# Minibinder edits against 2,3,4,5-tetrahydropyridine-2,6-dicarboxylate N-acetyltransferase

The target was a bacterial 2,3,4,5-tetrahydropyridine-2,6-dicarboxylate N-acetyltransferase.

Target sequence: MIRADLNSIEIGSFTNIQDLSVLHVETSHPMKIGSHVSVGHRAILHGCTIEDKVLIGMGAIIMNGAKIGEGSVIGAGALVTENAVIPPRSLVIGFPGKIRRNVSDEELAQIESAAKSYAETAMGYFEA

Starting binder: GEDDREVVEEVIRALRKRGFYGLALEFAISFEAALEGDKRLFIFFLRKIIKKVPLSSSLRRRARRVLKAVEKAKSKREIRRIFGAA

A model of the two together, with the target as the first chain:
């Protein structure tokens, strides 16, 4: 579900929002989601900024004002608290979320493959 | 043992072969957490994969055995022993 009745939501290209996820904004917290982002099942995104090539694990919660740096992974069920700033290429796990290590080049390639796979499926329907 | 670690790697490869790259990455991360003593996400993902992903009969059986072993483990040391980790 996408609720933009109180502010704007912007979503970049090759980004997928999986089923049962909620994208919602508050009056003072617009949402911007970059390109090549995968938002896993049942995630809750509230007024946050998500840079390019991020994977949001299923069931994760991202609170108002949080910023998720490019190439980061938010682990399944993790909580990113209000106004948190997650540097690029960070692996965040837990409730509340903590940075555990950097995202490897191999993992970044997997994030890109996940986003590309969804885009290729959509393009296949239109190119037949 | 090492056979059980190979099962995890085979599941990850099976997921990637079917285009489930995001799920494969999440499952791999959950395995890393399990080796550090937090098995909850590993159990959650492996149950879901066994139920929903069309694995071969052989791989599905071996994955169920791994799942049962991890469910019974009571410590980080026991989890690591299952997978032949130090």
């Amino acid at each position: 579900m996408i609720r933009a009745d109180l502010n704007s939501i912007e979503i970049g290209s090759f980004t997928n929002i999986q089923d049962l996820s909620v994208l919602h904004v508050e009056t003072s917290h617009p949402m911007k989601i970059g390109s090549h982002v995968s938002v896993g099942h049942r995630a809750i995104l509230h007024g946050c900024t998500i840079e390019d090539k991020v994977l949001i694990g299923m069931g994760a919660i991202i609170m108002n004002g949080a910023k998720i740096g490019e190439g980061s992974v938010i682990g399944a069920g993790a909580l990113v608290t209000e106004n948190a700033v997650i540097p690029p290429r960070s692996l965040v796990i837990g409730f509340p979320g903590k940075i555990r290590r950097n995202v490897s080049d191999e993992e970044l390639a997997q994030i890109e493959s996940a986003a590309k796979s969804y885009a290729e499926t959509a393009m296949g329907y239109f190119e037949a | 043992g090492e056979d059980d670690r190979e099962v995890v790697e085979e599941v990850i490869r099976a997921l990637r072969k079917r285009g489930f790259y995001g799920l494969a990455l999440e499952f791999a991360i959950s395995f890393e957490a399990a080796l550090e003593g937090d098995k909850r996400l590993f159990i959650f993902f492996l149950r879901k994969i066994i139920k929903k992903v069309p694995l071969s009969s052989s791989l599905r059986r071996r994955a169920r055995r791994v799942l049962k072993a991890v469910e019974k483990a009571k410590s980080k040391r026991e989890i690591r022993r299952i997978f032949g980790a130090a």

All structures and binding effects here were computed rather than measured, and they may be mistaken.

1. The first variant was R16N+E26L+I29F. In the starting binder, R16 on helix 1 hydrogen-bonded to target Q110. On helix 2, E26 lay against target G57 and hydrogen-bonded to the backbone of target M58, while I29 touched target L91. The edits were predicted to destabilize the complex severely, and no reliable pose emerged. Leucine cannot make a side-chain hydrogen bond and asparagine has less reach than arginine, but the individual costs could not be separated.

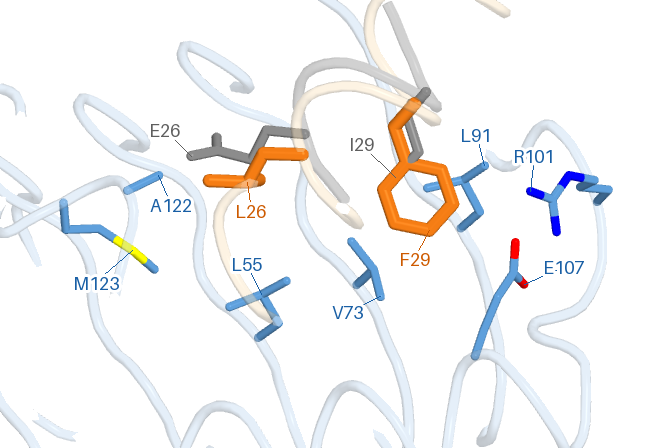
E26L and I29F near target L55, V73 and L91, with old side chains in gray, new ones in orange and target residues in blue. Throughout, dashed lines are the polar contacts of just the one model drawn; only those that persist from model to model count as bonds in the text.

2. F44L+F45M replaced neighboring aromatic residues on binder helix 3. Both rings had rested on target M58, and F45 also on target A76. The modelled interaction got weaker, and the binder's placement became uncertain. Both replacements were still hydrophobic, so the loss may have involved the shape or area of a ring. The starting design remained the current lead.

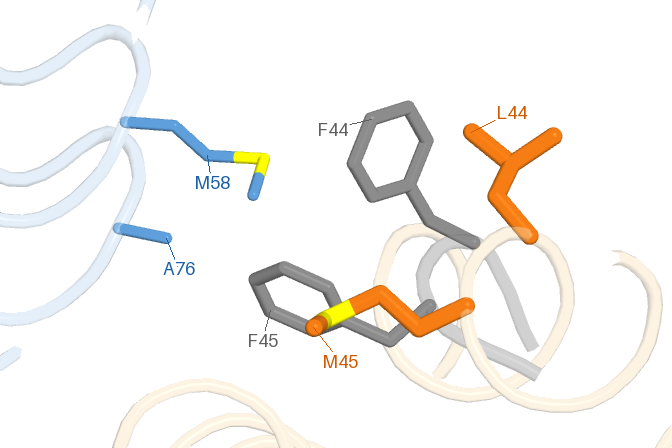
F44L and F45M beside target M58 and A76.

3. R16Y+Y21T+E26I changed the binder's hydrogen-bonding partners for target Q110 and the M58 backbone, along with Y21, which lay across target S113, A114 and S117 from helix 2. The predicted result was a much less stable complex, with no dependable pose. Threonine would cover little of the surface under the tyrosine ring, and isoleucine has no polar tip to replace glutamate's. Any of the edits could have contributed.

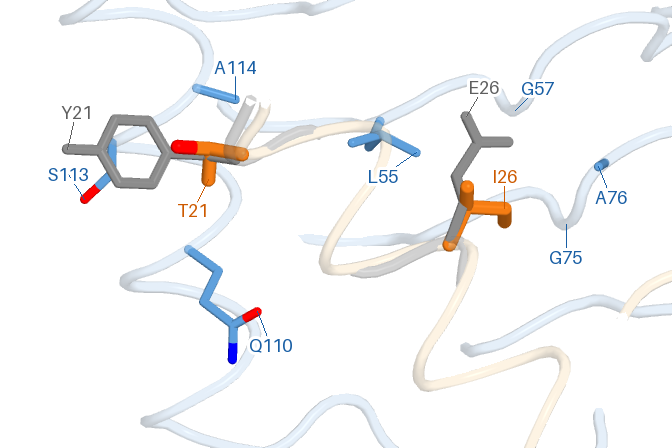
E26I and Y21T, with the variant laid onto the earlier pose, near target G57, A76, S113 and A114.

4. In E32Q+F45Y, the edits fell on binder helix 2's salt bridge to target R101 and on the helix 3 ring touching target M58 and A76. The modelled interaction weakened sharply, leaving the pose unresolved. Although both edits looked conservative, one removed a charge and the other added a hydroxyl at a nonpolar contact. Either was a plausible cause.

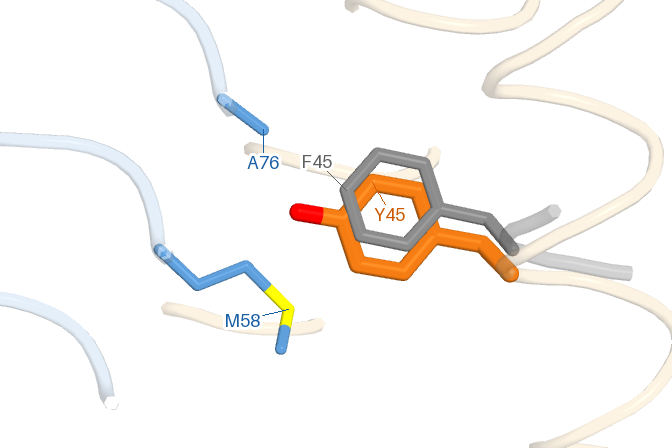
F45Y next to target M58 and A76.

5. E26D alone shortened the binder side chain that touched target G57 and hydrogen-bonded to the target M58 backbone. It was predicted to destabilize the complex greatly, and the binder could not be placed with confidence. Since the charge was unchanged, reach probably mattered. A backbone partner has little freedom to move toward a carboxylate that falls one methylene short.

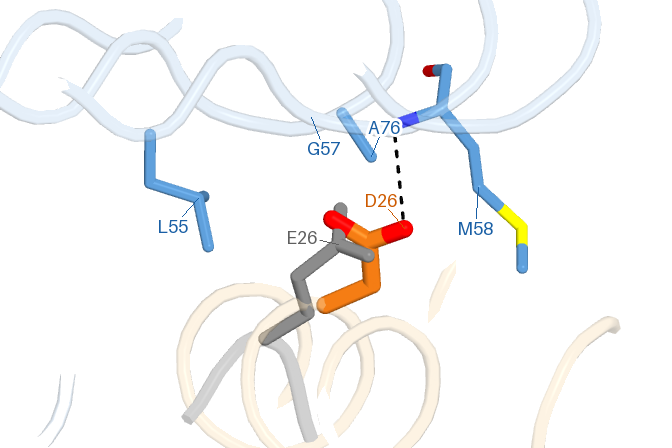
E26D among target L55, G57, M58 and A76.

6. A33V enlarged a residue on binder helix 2 that had no consistent contact with the target. The modelled interaction got stronger, and this variant became the current lead. V33 now met target I93, suggesting that its extra methyl groups filled space beside a hydrophobic strand residue. Farther away, binder F20 gained contact with target E120 and M123, and the backbone of binder Y21 hydrogen-bonded to target E120, so better overall seating may also have helped.

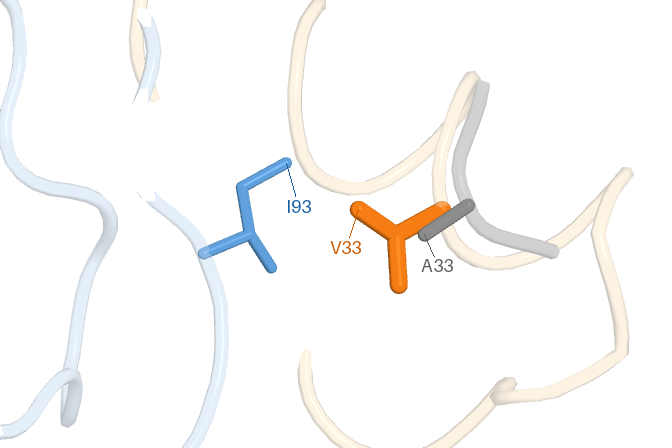
A33V and target I93.

7. The next variant, built on A33V, was E36D+F44M. Binder E36, on helix 2, only grazed target R100, while binder F44 rested on target M58. The pair was predicted to stabilize the complex, and both edits joined the current lead. D36 formed a salt bridge with target R100, as did binder E32, and M44 kept the contact with target M58. The shorter acid may have positioned its charge better, though neither edit was tested alone. Position 44 evidently did not require a ring in this setting.

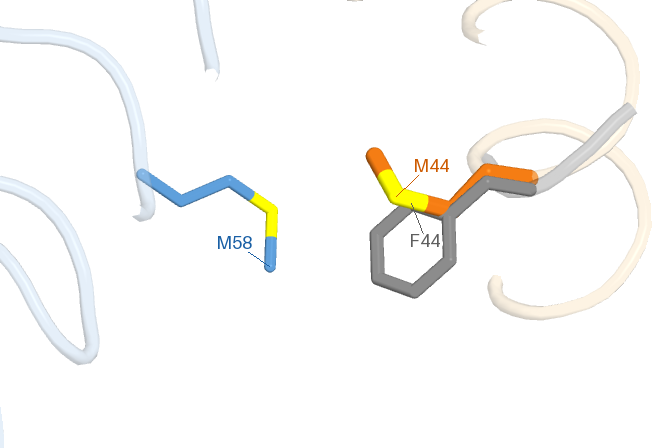
F44M beside target M58.

8. L23M+E32L altered binder helix 2. L23 touched target M123 and hydrogen-bonded through its backbone to target E120, and E32 paired with target R100 and R101. The modelled interaction became far weaker, with no trustworthy pose. Leucine could not supply the negative charge that suited those arginines, which was a likely explanation, although a cost from M23 could not be excluded.

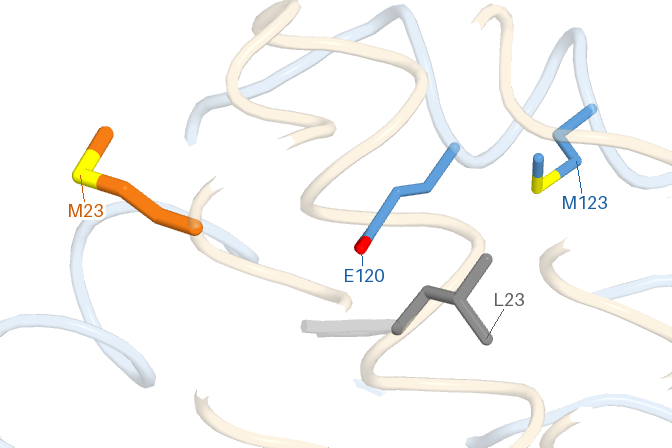
L23M, with the variant laid onto the earlier pose, near target E120 and M123.

9. G22Y+K48M+K52V spanned binder helices 2 and 3. The backbone of G22 hydrogen-bonded to target E120. K48 touched target M58 and formed a salt bridge with target E127, while K52 lay against target F126 and hydrogen-bonded to its backbone. Together the edits were predicted to destabilize the complex. Y22 kept its backbone bond, reached target S38, G40, L55 and M58, and hydrogen-bonded to the target backbone at I56 and M58. M48 touched target M58, Y125 and F126, but V52 only brushed target M123 and Y125, and binder E26 lost contact with target L55. The added packing apparently did not make up for the lysines' polar bonds or the disturbance around E26.

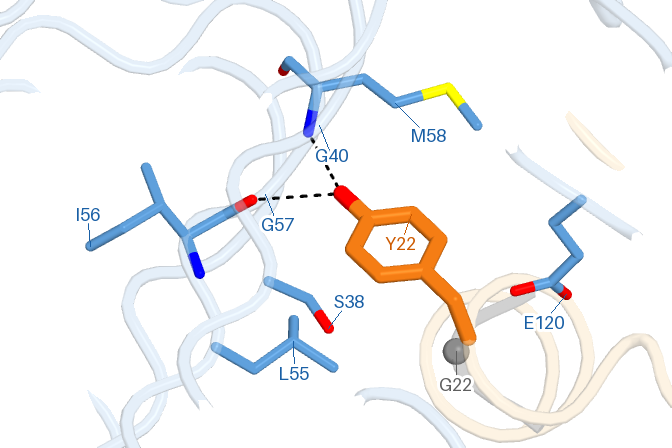
G22Y among target S38, G40, L55, I56, M58 and E120.

10. E26R reversed the charge of the binder residue that lay against target L55 and G57 and bonded to the target M58 backbone. A large drop in predicted stability followed, and no convincing pose was found. Arginine is bulkier and donates hydrogen bonds where glutamate accepts them. Taken with the aspartate, leucine and isoleucine variants, this suggested a site that needed an acceptor at just the right distance.

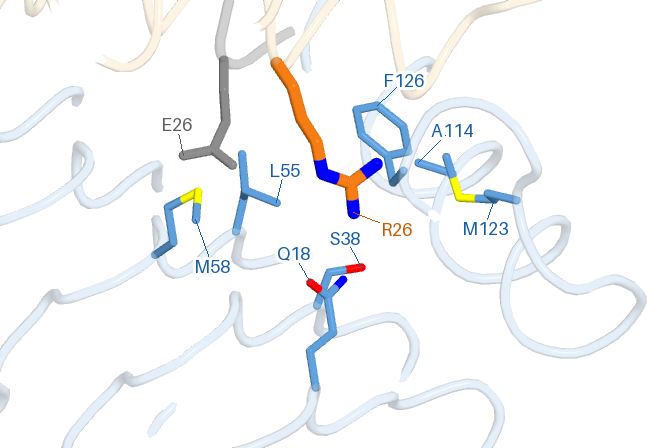
E26R near target Q18, S38, L55 and M58.

11. E32D shortened the binder acid that bridged target R100 and R101. The modelled interaction got much weaker. D32 kept the salt bridge to target R101, lost target R100 and sat close to the like charge of target E107. Binder I29 gained contact with target V73, but the backbone of binder G19 lost its hydrogen bond to target S117. Glutamate's length probably let it serve both arginines while avoiding repulsion. The same substitution had been part of a favorable variant at position 36, so the preferred acid seemed to depend on local geometry.

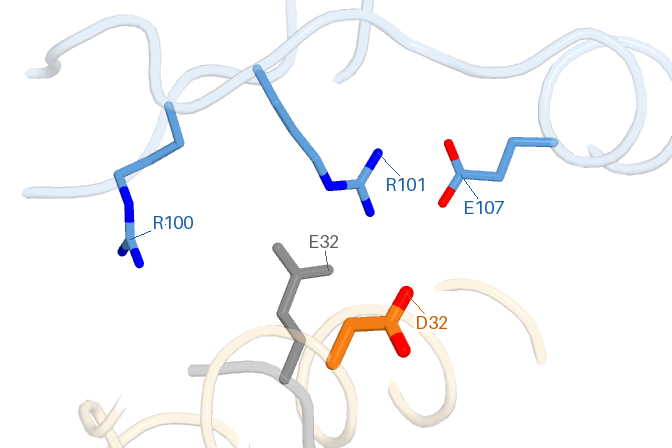
E32D with target R100, R101 and E107.

12. R16Q by itself edited the residue on binder helix 1 that hydrogen-bonded to target Q110. It was predicted to destabilize the complex substantially. Q16 found no lasting partner, and the pose shifted, separating binder Y21 from target S117 and binder E32 from target R100. Arginine's long reach may have helped hold the whole binder in register, which would also fit the asparagine and tyrosine variants.

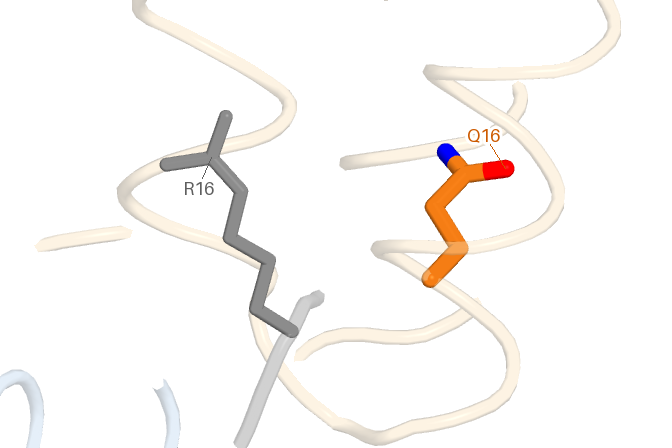
R16Q, with the old binder laid onto the new pose and no target residue near enough to draw.

13. F20R+L25K+V33I changed a set of hydrophobic binder residues. F20, in the loop before helix 2, covered target A119, E120 and M123. On the helix itself, L25 touched target E107, Q110 and I111, and V33 touched target I93. The modelled interaction got far weaker, and the pose could not be trusted. Despite the target glutamates nearby, the new positive charges may have been poor substitutes for packing against nonpolar atoms. The effect of I33 remained unknown.

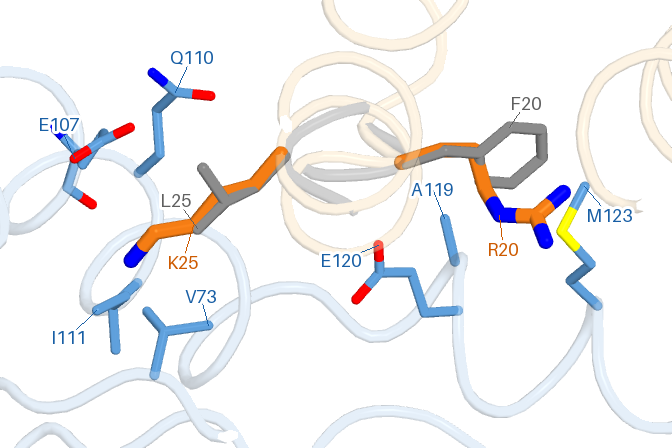
L25K and F20R, with the variant laid onto the earlier pose, near target E107, I111, E120 and M123.

14. L41F put a ring on binder helix 3 where leucine had touched target A76. The complex was predicted to be much less stable. F41 reached target M58, A76 and G77, and the pose moved. Binder L25 and I29 picked up target L55 and V73, respectively, but binder Y21 left target A114 and S117, binder G19 lost its bond to target S117, and binder E32 approached the like-charged target E107. In this sequence, the ring seemed to be accommodated at the expense of contacts elsewhere.

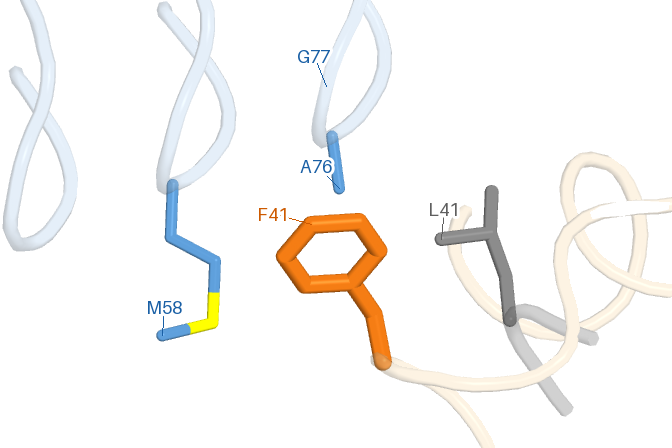
L41F beside target M58, A76 and G77.

15. A85V changed a loop residue near the binder's C terminus that had no regular target contact. The modelled interaction was essentially unchanged, and the current lead was kept. V85 likewise made no steady contact, so its added hydrophobic surface presumably had nothing to act on.

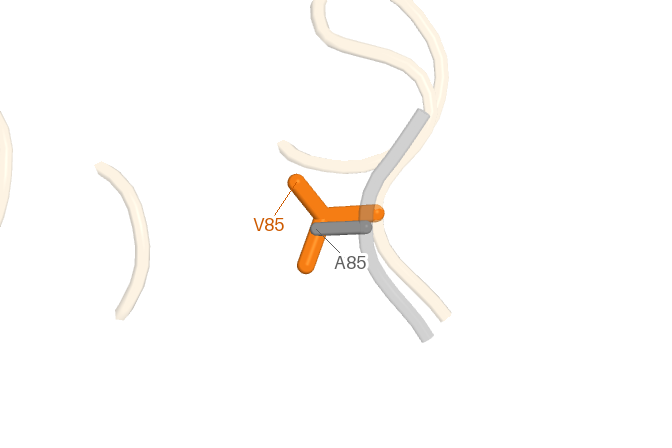
A85V, with no target residue close enough to be drawn.

16. G1S+S30Q+L41F combined the helix 3 edit at target A76 with edits at the binder's N terminus and on helix 2, where neither G1 nor S30 steadily touched the target. This variant was predicted to stabilize the complex and became the current lead. F41 lay on target A76 and G77, this time without target M58. Q30 lightly touched target A76 and I93, S1 stayed uninvolved, and binder L23 and K48 gained contact with target F126. Because L41F alone had been unfavorable on the same lead, the accompanying edits made the difference. Q30 was the likelier contributor given its location, but it was not isolated, and its faint contacts did not explain the reversal.

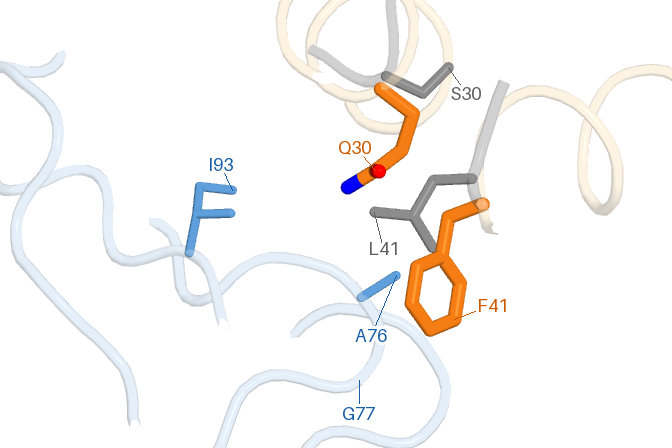
L41F and S30Q near target A76, G77 and I93.

The best design overall carried G1S+S30Q+A33V+E36D+L41F+F44M. Its modelled interaction was much stronger than that of the starting binder, and its interface was predicted with confidence.

Final binder: SEDDREVVEEVIRALRKRGFYGLALEFAIQFEVALDGDKRFFIMFLRKIIKKVPLSSSLRRRARRVLKAVEKAKSKREIRRIFGAA

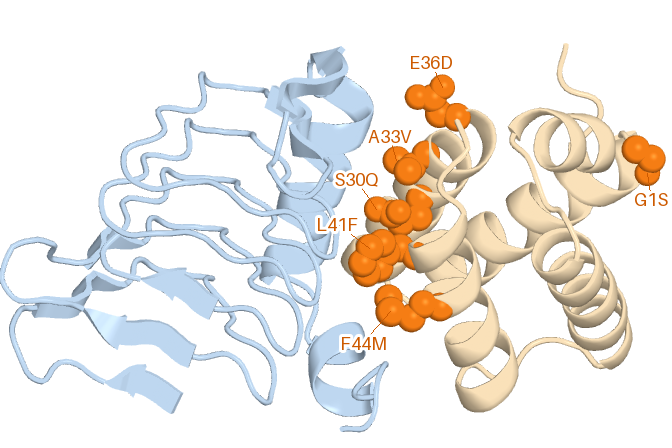
The final complex, with the target in pale blue, the binder in pale orange and side chains that differ from the start as orange spheres.

For this target, the predictions favored polar side chains of precise length. The clearest cases were binder R16 reaching target Q110, E26 reaching the target M58 backbone, and E32 spanning target R100 and R101. Shortening any of them was predicted to be costly, even when charge was preserved. Binder D36 added a salt bridge to target R100, while the backbones of binder G19, G22 and L23 bonded to target S117 or E120.

Around these anchors, the predictions favored fitted hydrophobic packing. Binder F20 and Y21 covered the target surface between S113 and M123, and binder L25, I29 and V33 met target I111, L91 and I93, respectively. On binder helix 3, M44 touched target M58, F45 touched target A76 and F126, and F41 lay on target A76 and G77, though F41 was favored only alongside S1 and Q30. Evidence from combined edits also argued, less firmly, against putting charges at binder positions 20 and 25, replacing F45, or trading the helix 3 lysines for nonpolar residues while enlarging G22. Added bulk was disfavored when it came with the loss of established contacts, however much new surface it touched.